A nanobody on the face of an archaeal eL8/eL30/eS12/Gadd45 domain protein, followed mutation by mutation

The surface that the binder covers is a mixed patch, partly greasy and partly basic, made where a strand runs into a helix and a nearby loop folds up beside them. The target is a ribosomal protein eL8/eL30/eS12/Gadd45 domain-containing protein from Archaea, and the sequence used may be one domain of it. Many members of this family bind RNA. The binder is a nanobody, a single antibody domain that reaches its target mainly through three loops, CDR1, CDR2 and CDR3. All structures and all changes in binding described here are computed, not measured.

Target sequence: MAEQVSVAELKKVLKGDKVVIGTQRTLKELKRGAVERVFVTANCPASVEADIDHYSRLSGAEKVKLSLPNEELGVICKKPFSISVVSLLKA

Starting nanobody sequence: QVQLQESGGGLVQAGGSLRLSCAASGNIYSIIGMGWYRQAPGKERELVAGINDDGIIRYADSVKGRFTISRDNAKNTVYLQMNSLKPEDTAVYYCAVDAILEDDPRREHSYWGQGTQVTVSS

A model of the two together, with the target as the first chain:
């Protein structure tokens, strides 16, 4: 059963102060074991998602697959670029 | 701090080409994404093009096929090649860069250029 996160719930998470936007920083923090949850978009590139899966499994971070595309996540974050990955860091 | 150096604008005849560049310098640990907005007089600022840290490129429908965004990671520079320019492309073009600084690694920071005028005459 696929986990669903509403846009409203996602926006609430994004307002926090422990949020990391982008793939490269998220991968770095996953390798450090600093990530609590990682969100990937429906159309996240397969190679990126495979890396996210690998390091999330190793570090015990929760991975959440979003139903929205990376263009929409970019709009939600008010950026001119698409965003495939967002993460929430541990306290 | 990050400084953005924009260049490449000016006056060009319809059908012509211009290439904008935006170089980010400073205490940058990594670039999350870069792109361009534009704003014509009396209009809202609109997205033109963006490129993220996965290399995914996004264009506004109005510029697809005519504009090409690219970046040079070694120089932290983004380029916008604008071909087949039309009078409706006349606007101030703003570079936008999102980066993580080496001395503030927990927060992304957004930086905006001063704007570059592009004027396309018929």

Both chains are numbered sequentially from their first residue, so the nanobody numbers do not follow an antibody scheme. On the target, the strand offers Val19, Val20 and Ile21, the helix offers Thr23, Gln24, Arg25, Lys28 and Glu29, and the loop offers Lys79, Pro80, Phe81 and Ser82. In the starting model, CDR1 of the nanobody places Tyr29 on target Lys28 and Ile32 on target Ile21 and Phe81. CDR2 sets Asp53 and Asp54 at the start of the target helix and Asn52 at the Ser82 loop. CDR3 brings Asp98 and Glu108 to target Lys79 and Ile100 to target Arg25. Framework residues Tyr37 and Leu47 lie against target Pro80. This nanobody is the first template.

The first candidate carries D98R in CDR3, and it is far less likely to bind, by the model. In the template, Asp98 forms a salt bridge with target Lys79 and also touches target Phe81. With Arg98 the model finds no placement it can trust, so no new contacts can be described. The likely reason is charge: an arginine beside Lys79 puts two positive groups together where there was an attraction. The template stays unchanged.

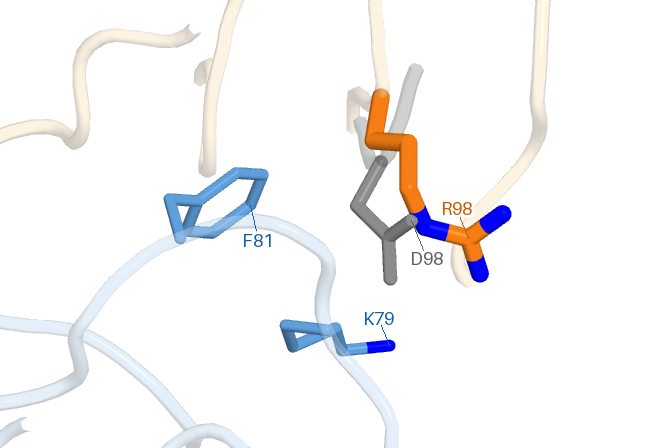
D98R in close-up, with the old side chain in gray, the new one in orange, and target residues Lys79 and Phe81 in blue. Dashes in these pictures mark polar contacts in a single prediction; some don't hold up in repeat predictions, and the text doesn't count them.

The next candidate tests I56D in CDR2 and is superior by the score, a plain gain. Ile56 of the nanobody only rests against target Pro45, whereas Asp56 hydrogen-bonds to target Ser82. Nearby, the side chain of Asn52 also gains a hydrogen bond to Ser82, and Asp53 gains contact with target Gly22 and a backbone hydrogen bond to target Gln24. An acidic side chain probably suits this polar spot better than a greasy one, because it can pair with the serine. I56D is carried forward into the template.

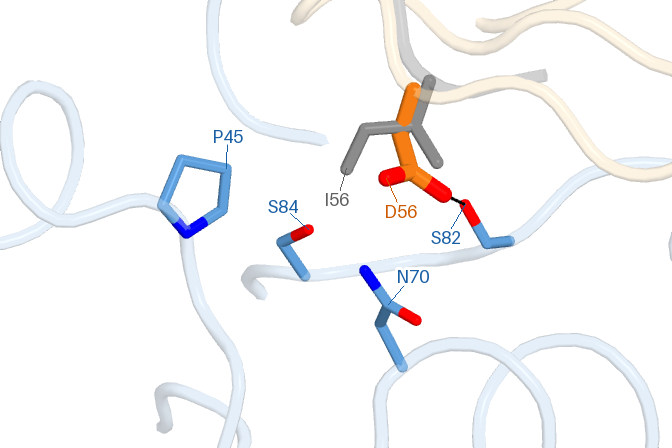
I56D in close-up, with target residues Pro45, Asn70, Ser82 and Ser84.

E108I, in CDR3, gives a candidate that is far less likely to bind, by the model. Glu108 of the template makes a salt bridge with target Lys79, the same lysine that Asp98 holds. With Ile108, the prediction does not settle on a dependable complex. Isoleucine has no charge to offer the lysine, and that loss is the simplest explanation. The template keeps Glu108.

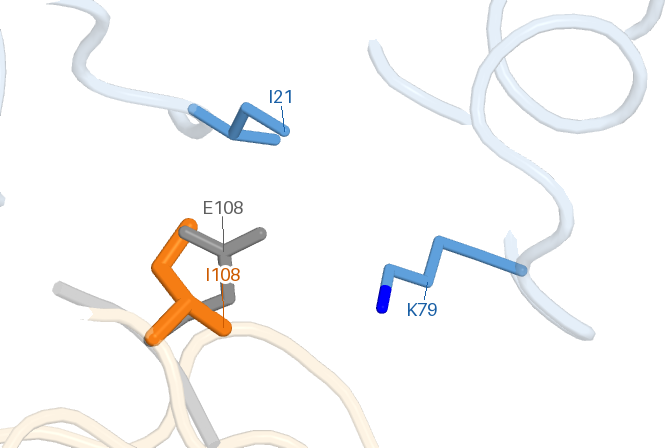
E108I in close-up, with target residues Ile21 and Lys79.

In CDR1, the mutation S30G makes a candidate that is neither superior nor inferior by the score. Ser30 has no steady contact with the target, and Gly30 has none either. With nothing at the interface gained or lost, an even result is what one would expect. The template retains Ser30.

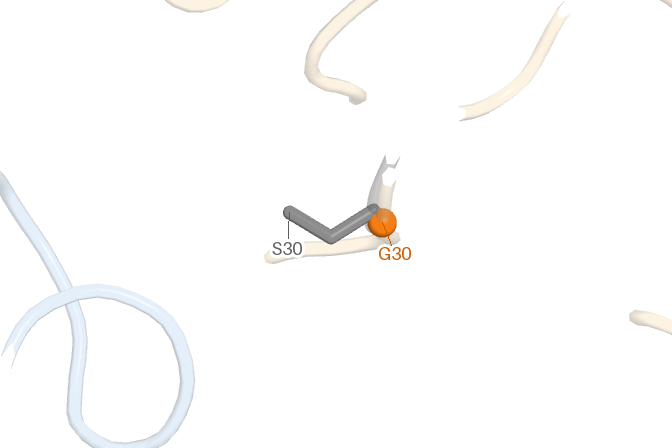
S30G in close-up, where no target residue lies close enough to be drawn.

G50F, at the start of CDR2, yields a candidate that is more likely to bind, by the model, and the gain is plain. Gly50 has no side chain and merely grazes target Pro80 and Phe81; Phe50 lies firmly against both. Elsewhere, Tyr29 now touches target Arg25 and Glu108 touches target Lys79, while Asp54 loses contact with target Val48 and Arg58 with target Glu71. The probable benefit is a broad aromatic surface set against two greasy target residues. The template now carries Phe50 as well as Asp56.

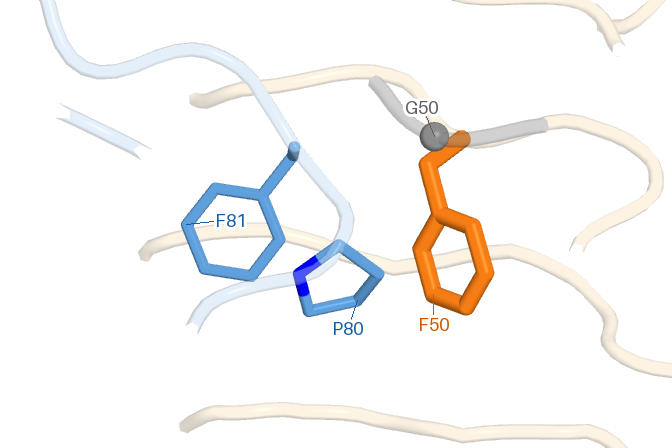
G50F in close-up, with target residues Pro80 and Phe81.

The candidate with D53S, also in CDR2, is far inferior by the score. Asp53 is one of the busiest residues of the template: it touches target Gly22, Thr23 and Gln24, its side chain hydrogen-bonds to the backbone of Thr23 and Gln24, and its own backbone hydrogen-bonds to Gln24. For Ser53 the model offers no reliable arrangement. Serine is polar but shorter and uncharged, so it may be unable to replace the carboxylate here. Asp53 stays in the template.

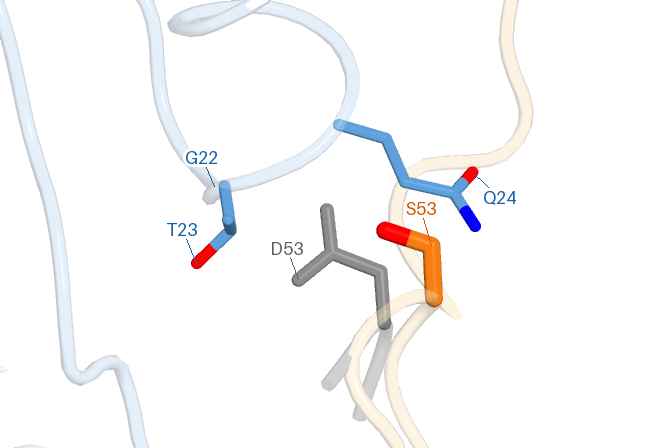
D53S in close-up, with target residues Gly22, Thr23 and Gln24.

At the same position, D53E gives a candidate about as likely to bind as the template, by the model. Glu53 keeps the contacts with target Gly22, Thr23 and Gln24 and the side-chain hydrogen bonds to the backbone of Thr23 and Gln24, though the bond from the nanobody's own backbone to Gln24 is gone. Around it, Asn52 and Asp54 each lose a hydrogen bond, to target Ser82 and Ser84 respectively, Asp54 also leaves Thr23, and Pro105 gains contact with target Arg25. Retaining the acidic group probably preserves most of what matters. The template is not changed.

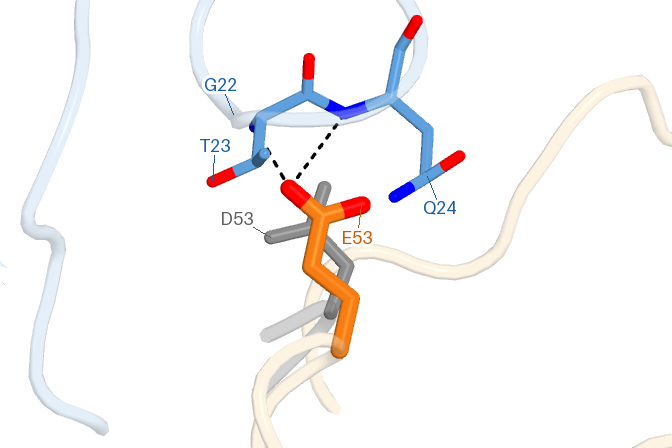
D53E in close-up, with target residues Gly22, Thr23 and Gln24.

E108M returns to CDR3, and this candidate is far less likely to bind, by the model. Here the complex can be inspected: Met108 still touches target Lys79, as Glu108 does, but the salt bridge is missing. Ser110 gains a hydrogen bond to the same lysine, which evidently does not make up for it. As with isoleucine at this position, the lost negative charge is the likeliest cause. Glu108 remains.

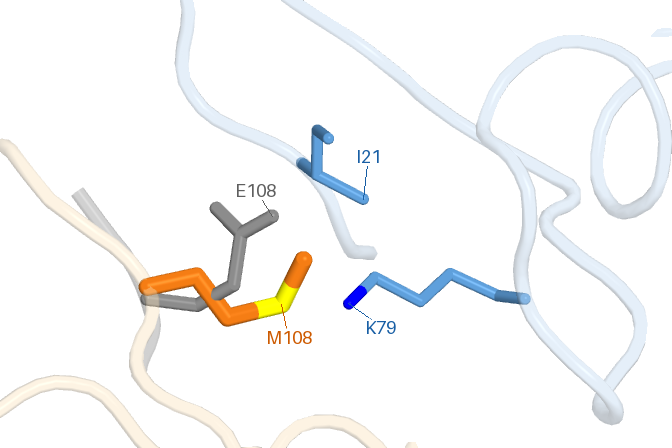
E108M in close-up, with target residues Ile21 and Lys79.

Y29F, in CDR1, removes only a hydroxyl group, and the candidate is inferior by the score. Tyr29 lies on target Arg25 and Lys28; Phe29 keeps both and adds target Gln24. The contacts of the ring itself therefore do not explain the drop. Elsewhere, Asp54 loses its contact with target Thr23 and Pro105 its backbone hydrogen bond to target Arg25, while Asp56 gains a hydrogen bond to target Asn70 and Pro105 touches Arg25. Those losses may contribute, but the cause remains open. The template keeps Tyr29.

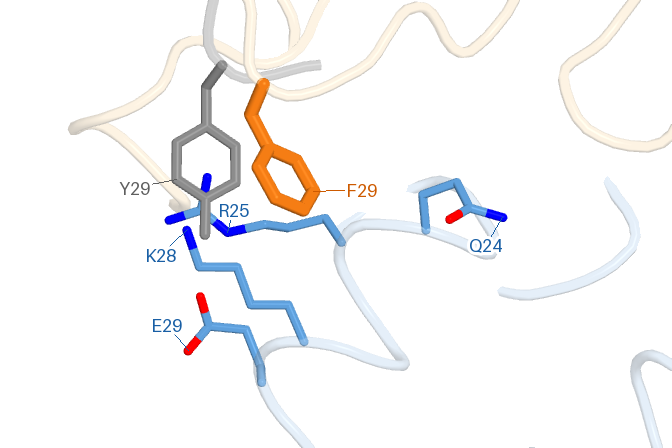
Y29F in close-up, with target residues Gln24, Arg25, Lys28 and Glu29.

Position 53 is varied once more with D53F, and the candidate is far inferior by the score. The template's Asp53 holds target Gly22, Thr23 and Gln24 through contact and hydrogen bonds, as before. With Phe53, no convincing pose emerges. A phenylalanine side chain cannot form those hydrogen bonds, which probably leaves the polar backbone of Thr23 and Gln24 without a partner. Asp53 is retained.

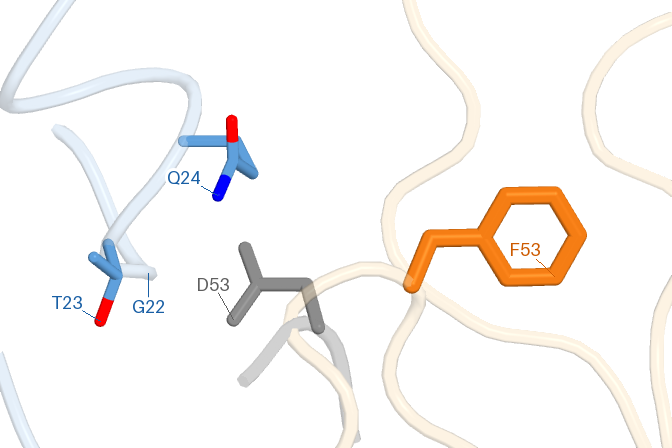
D53F in close-up, with target residues Gly22, Thr23 and Gln24.

S30W, in CDR1, makes a candidate that is far less likely to bind, by the model. In the current template Ser30 sits at the edge of the interface, in only marginal contact with target Arg25 and Lys28. Trp30 leaves the model without a credible complex. Since glycine is tolerated at this position, the trouble is probably the size of the tryptophan and not the loss of serine. The template stays as it is.

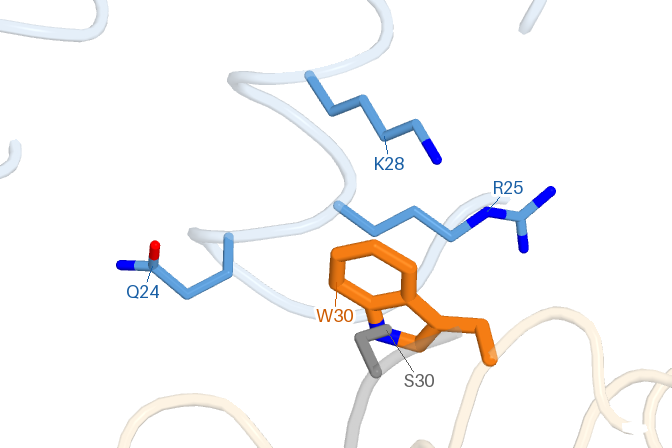
S30W in close-up, with target residues Gln24, Arg25 and Lys28.

In CDR2, D54E lengthens an acidic side chain, and the candidate is inferior by the score. Asp54 hydrogen-bonds to target Thr23 and Ser84 and touches Thr23 and Pro45. Glu54 keeps all of this and adds contact with target Val48. The contacts thus give no reason for the result; the longer side chain may simply fit less well. Asp54 stays.

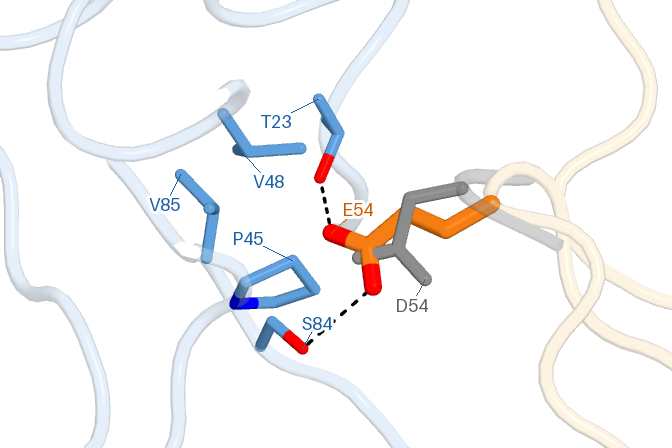
D54E in close-up, with target residues Thr23, Pro45, Val48, Ser84 and Val85.

Y29E, in CDR1, gives a candidate that is less likely to bind, by the model. Glu29 of the nanobody still touches target Arg25 and Lys28 and now forms salt bridges with both, which looks favorable. It also comes close to the target's own Glu29, however, and framework Tyr37 loses its contact with target Pro80. Repulsion between the two glutamates may offset the new salt bridges. The template keeps Tyr29.

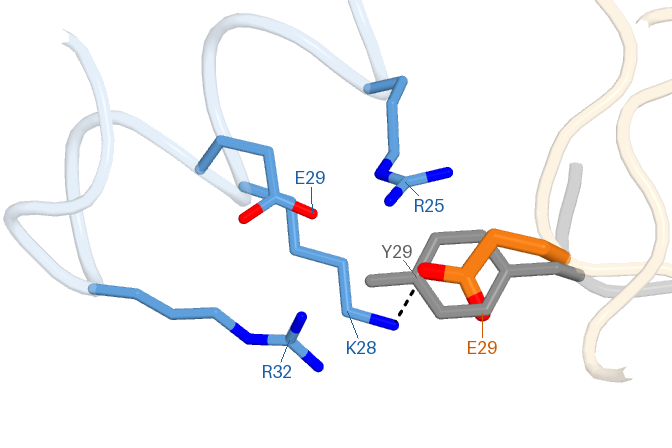
Y29E in close-up, with target residues Arg25, Lys28, Glu29 and Arg32.

The candidate with P105E, in CDR3, is on a par with the template by the score. Pro105 reaches target Arg25 through a backbone hydrogen bond, and Glu105 makes the same one. The new side chain sits near target Glu29, a like charge, without visible harm. Because the recorded bond comes from the backbone, the side chain probably matters little here. Pro105 is kept.

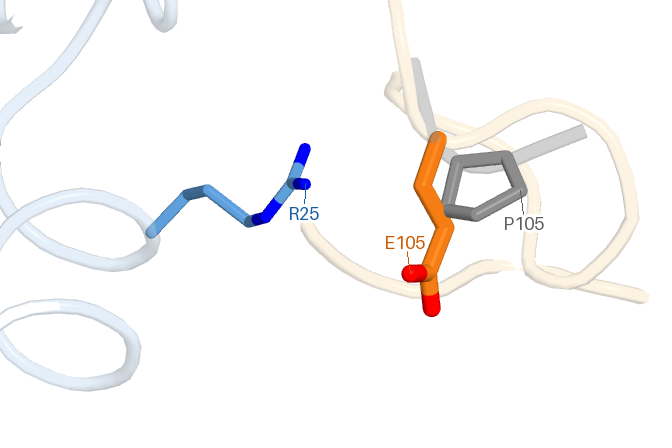
P105E in close-up, with target residue Arg25.

I100W, also in CDR3, produces a candidate that is superior by the score, again by a plain margin. Ile100 touches only target Arg25. Trp100 touches Arg25 together with target Val20 and Ile21, and its side chain hydrogen-bonds to the backbone of Ile21. A large aromatic side chain that can also hydrogen-bond probably suits this strand edge, which is both greasy and polar. I100W joins Asp56 and Phe50 in the template.

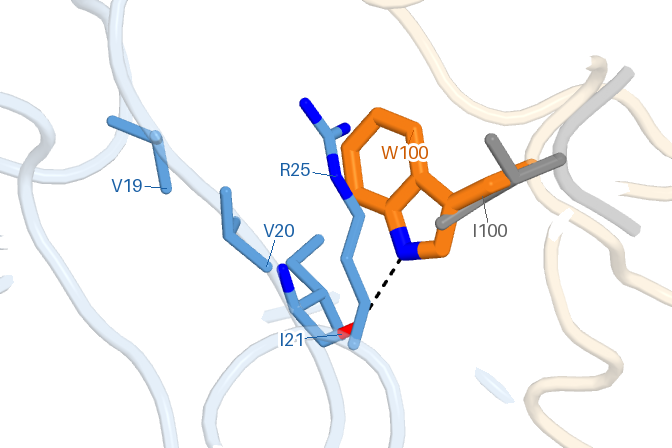
I100W in close-up, with target residues Val19, Val20, Ile21 and Arg25.

With I32F, in CDR1, the candidate is far less likely to bind, by the model. Ile32 rests on target Ile21 and Phe81, and Phe32 touches the same two residues. The losses lie elsewhere: Tyr37 leaves target Pro80, Asp54 leaves Thr23, Glu108 no longer lies against Lys79, and Arg106 of the nanobody comes near target Lys18, a like charge. The bulkier ring may disturb the neighboring contacts, although that is only an inference. Ile32 remains.

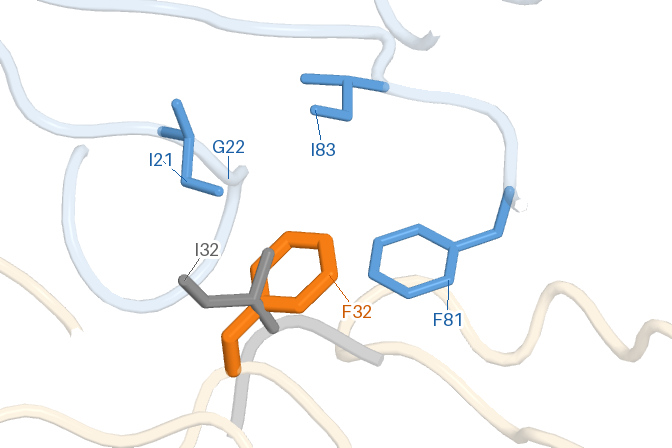
I32F in close-up, with target residues Ile21, Gly22, Phe81 and Ile83.

R58L, in CDR2, leaves the candidate level with the template by the score. The side chain of Arg58 hydrogen-bonds to the backbone of target Pro80; Leu58 gives that up and touches target Phe81 instead. One modest polar contact seems to be exchanged for one modest greasy contact. The template keeps Arg58.

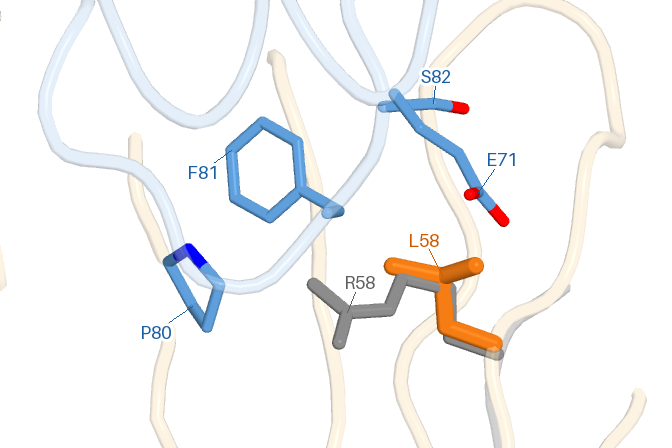
R58L in close-up, with target residues Glu71, Pro80, Phe81 and Ser82.

The best design overall is therefore the starting nanobody with I56D + G50F + I100W. It is far more likely to bind than the start, by the model, and its predicted interface is a confident one.

Final nanobody sequence: QVQLQESGGGLVQAGGSLRLSCAASGNIYSIIGMGWYRQAPGKERELVAFINDDGDIRYADSVKGRFTISRDNAKNTVYLQMNSLKPEDTAVYYCAVDAWLEDDPRREHSYWGQGTQVTVSS

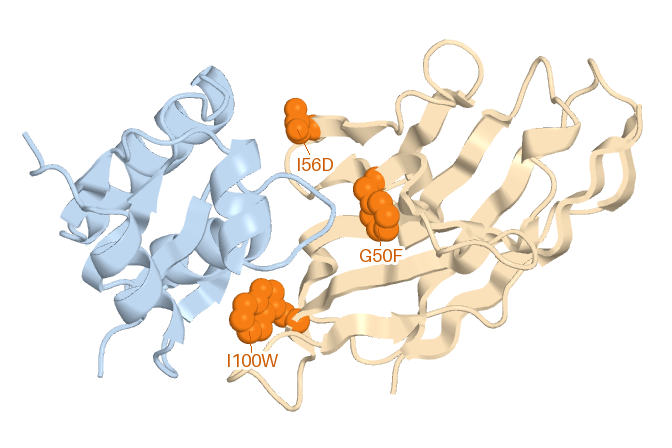
The whole final complex, with the target in pale blue, the nanobody in pale orange, and the side chains that differ from the start as orange spheres.

Taken together, the predictions favor a binder that matches this target's mixture of positive charge, exposed backbone and greasy surface. Target Lys79 calls for negative charge: Glu108 cannot be replaced by isoleucine or methionine without a large predicted loss, and Asp98 cannot become arginine. At the start of the target helix, position 53 needs an acid, aspartate or glutamate, since serine and phenylalanine both fail badly in the model. Position 54 favors aspartate over the longer glutamate, for reasons the contacts do not show. Position 56 favors aspartate over isoleucine, probably for its bond to target Ser82.

The greasy parts ask for well-placed bulk. Phenylalanine at position 50 suits target Pro80 and Phe81, and tryptophan at position 100 suits Val20, Ile21 and Arg25. Size alone is no guide, though: position 32 favors isoleucine over phenylalanine, and position 30 accepts glycine but not tryptophan. Tyrosine is the best of the three residues tried at position 29, where neither a bare ring nor a negative charge does as well. Positions 58 and 105 tolerate the single replacement tried at each, so they may leave room for other needs. What the predictions advise against is removing or reversing the acids that face Lys79, putting an uncharged residue at position 53, and adding bulk to CDR1 where the fit already seems close.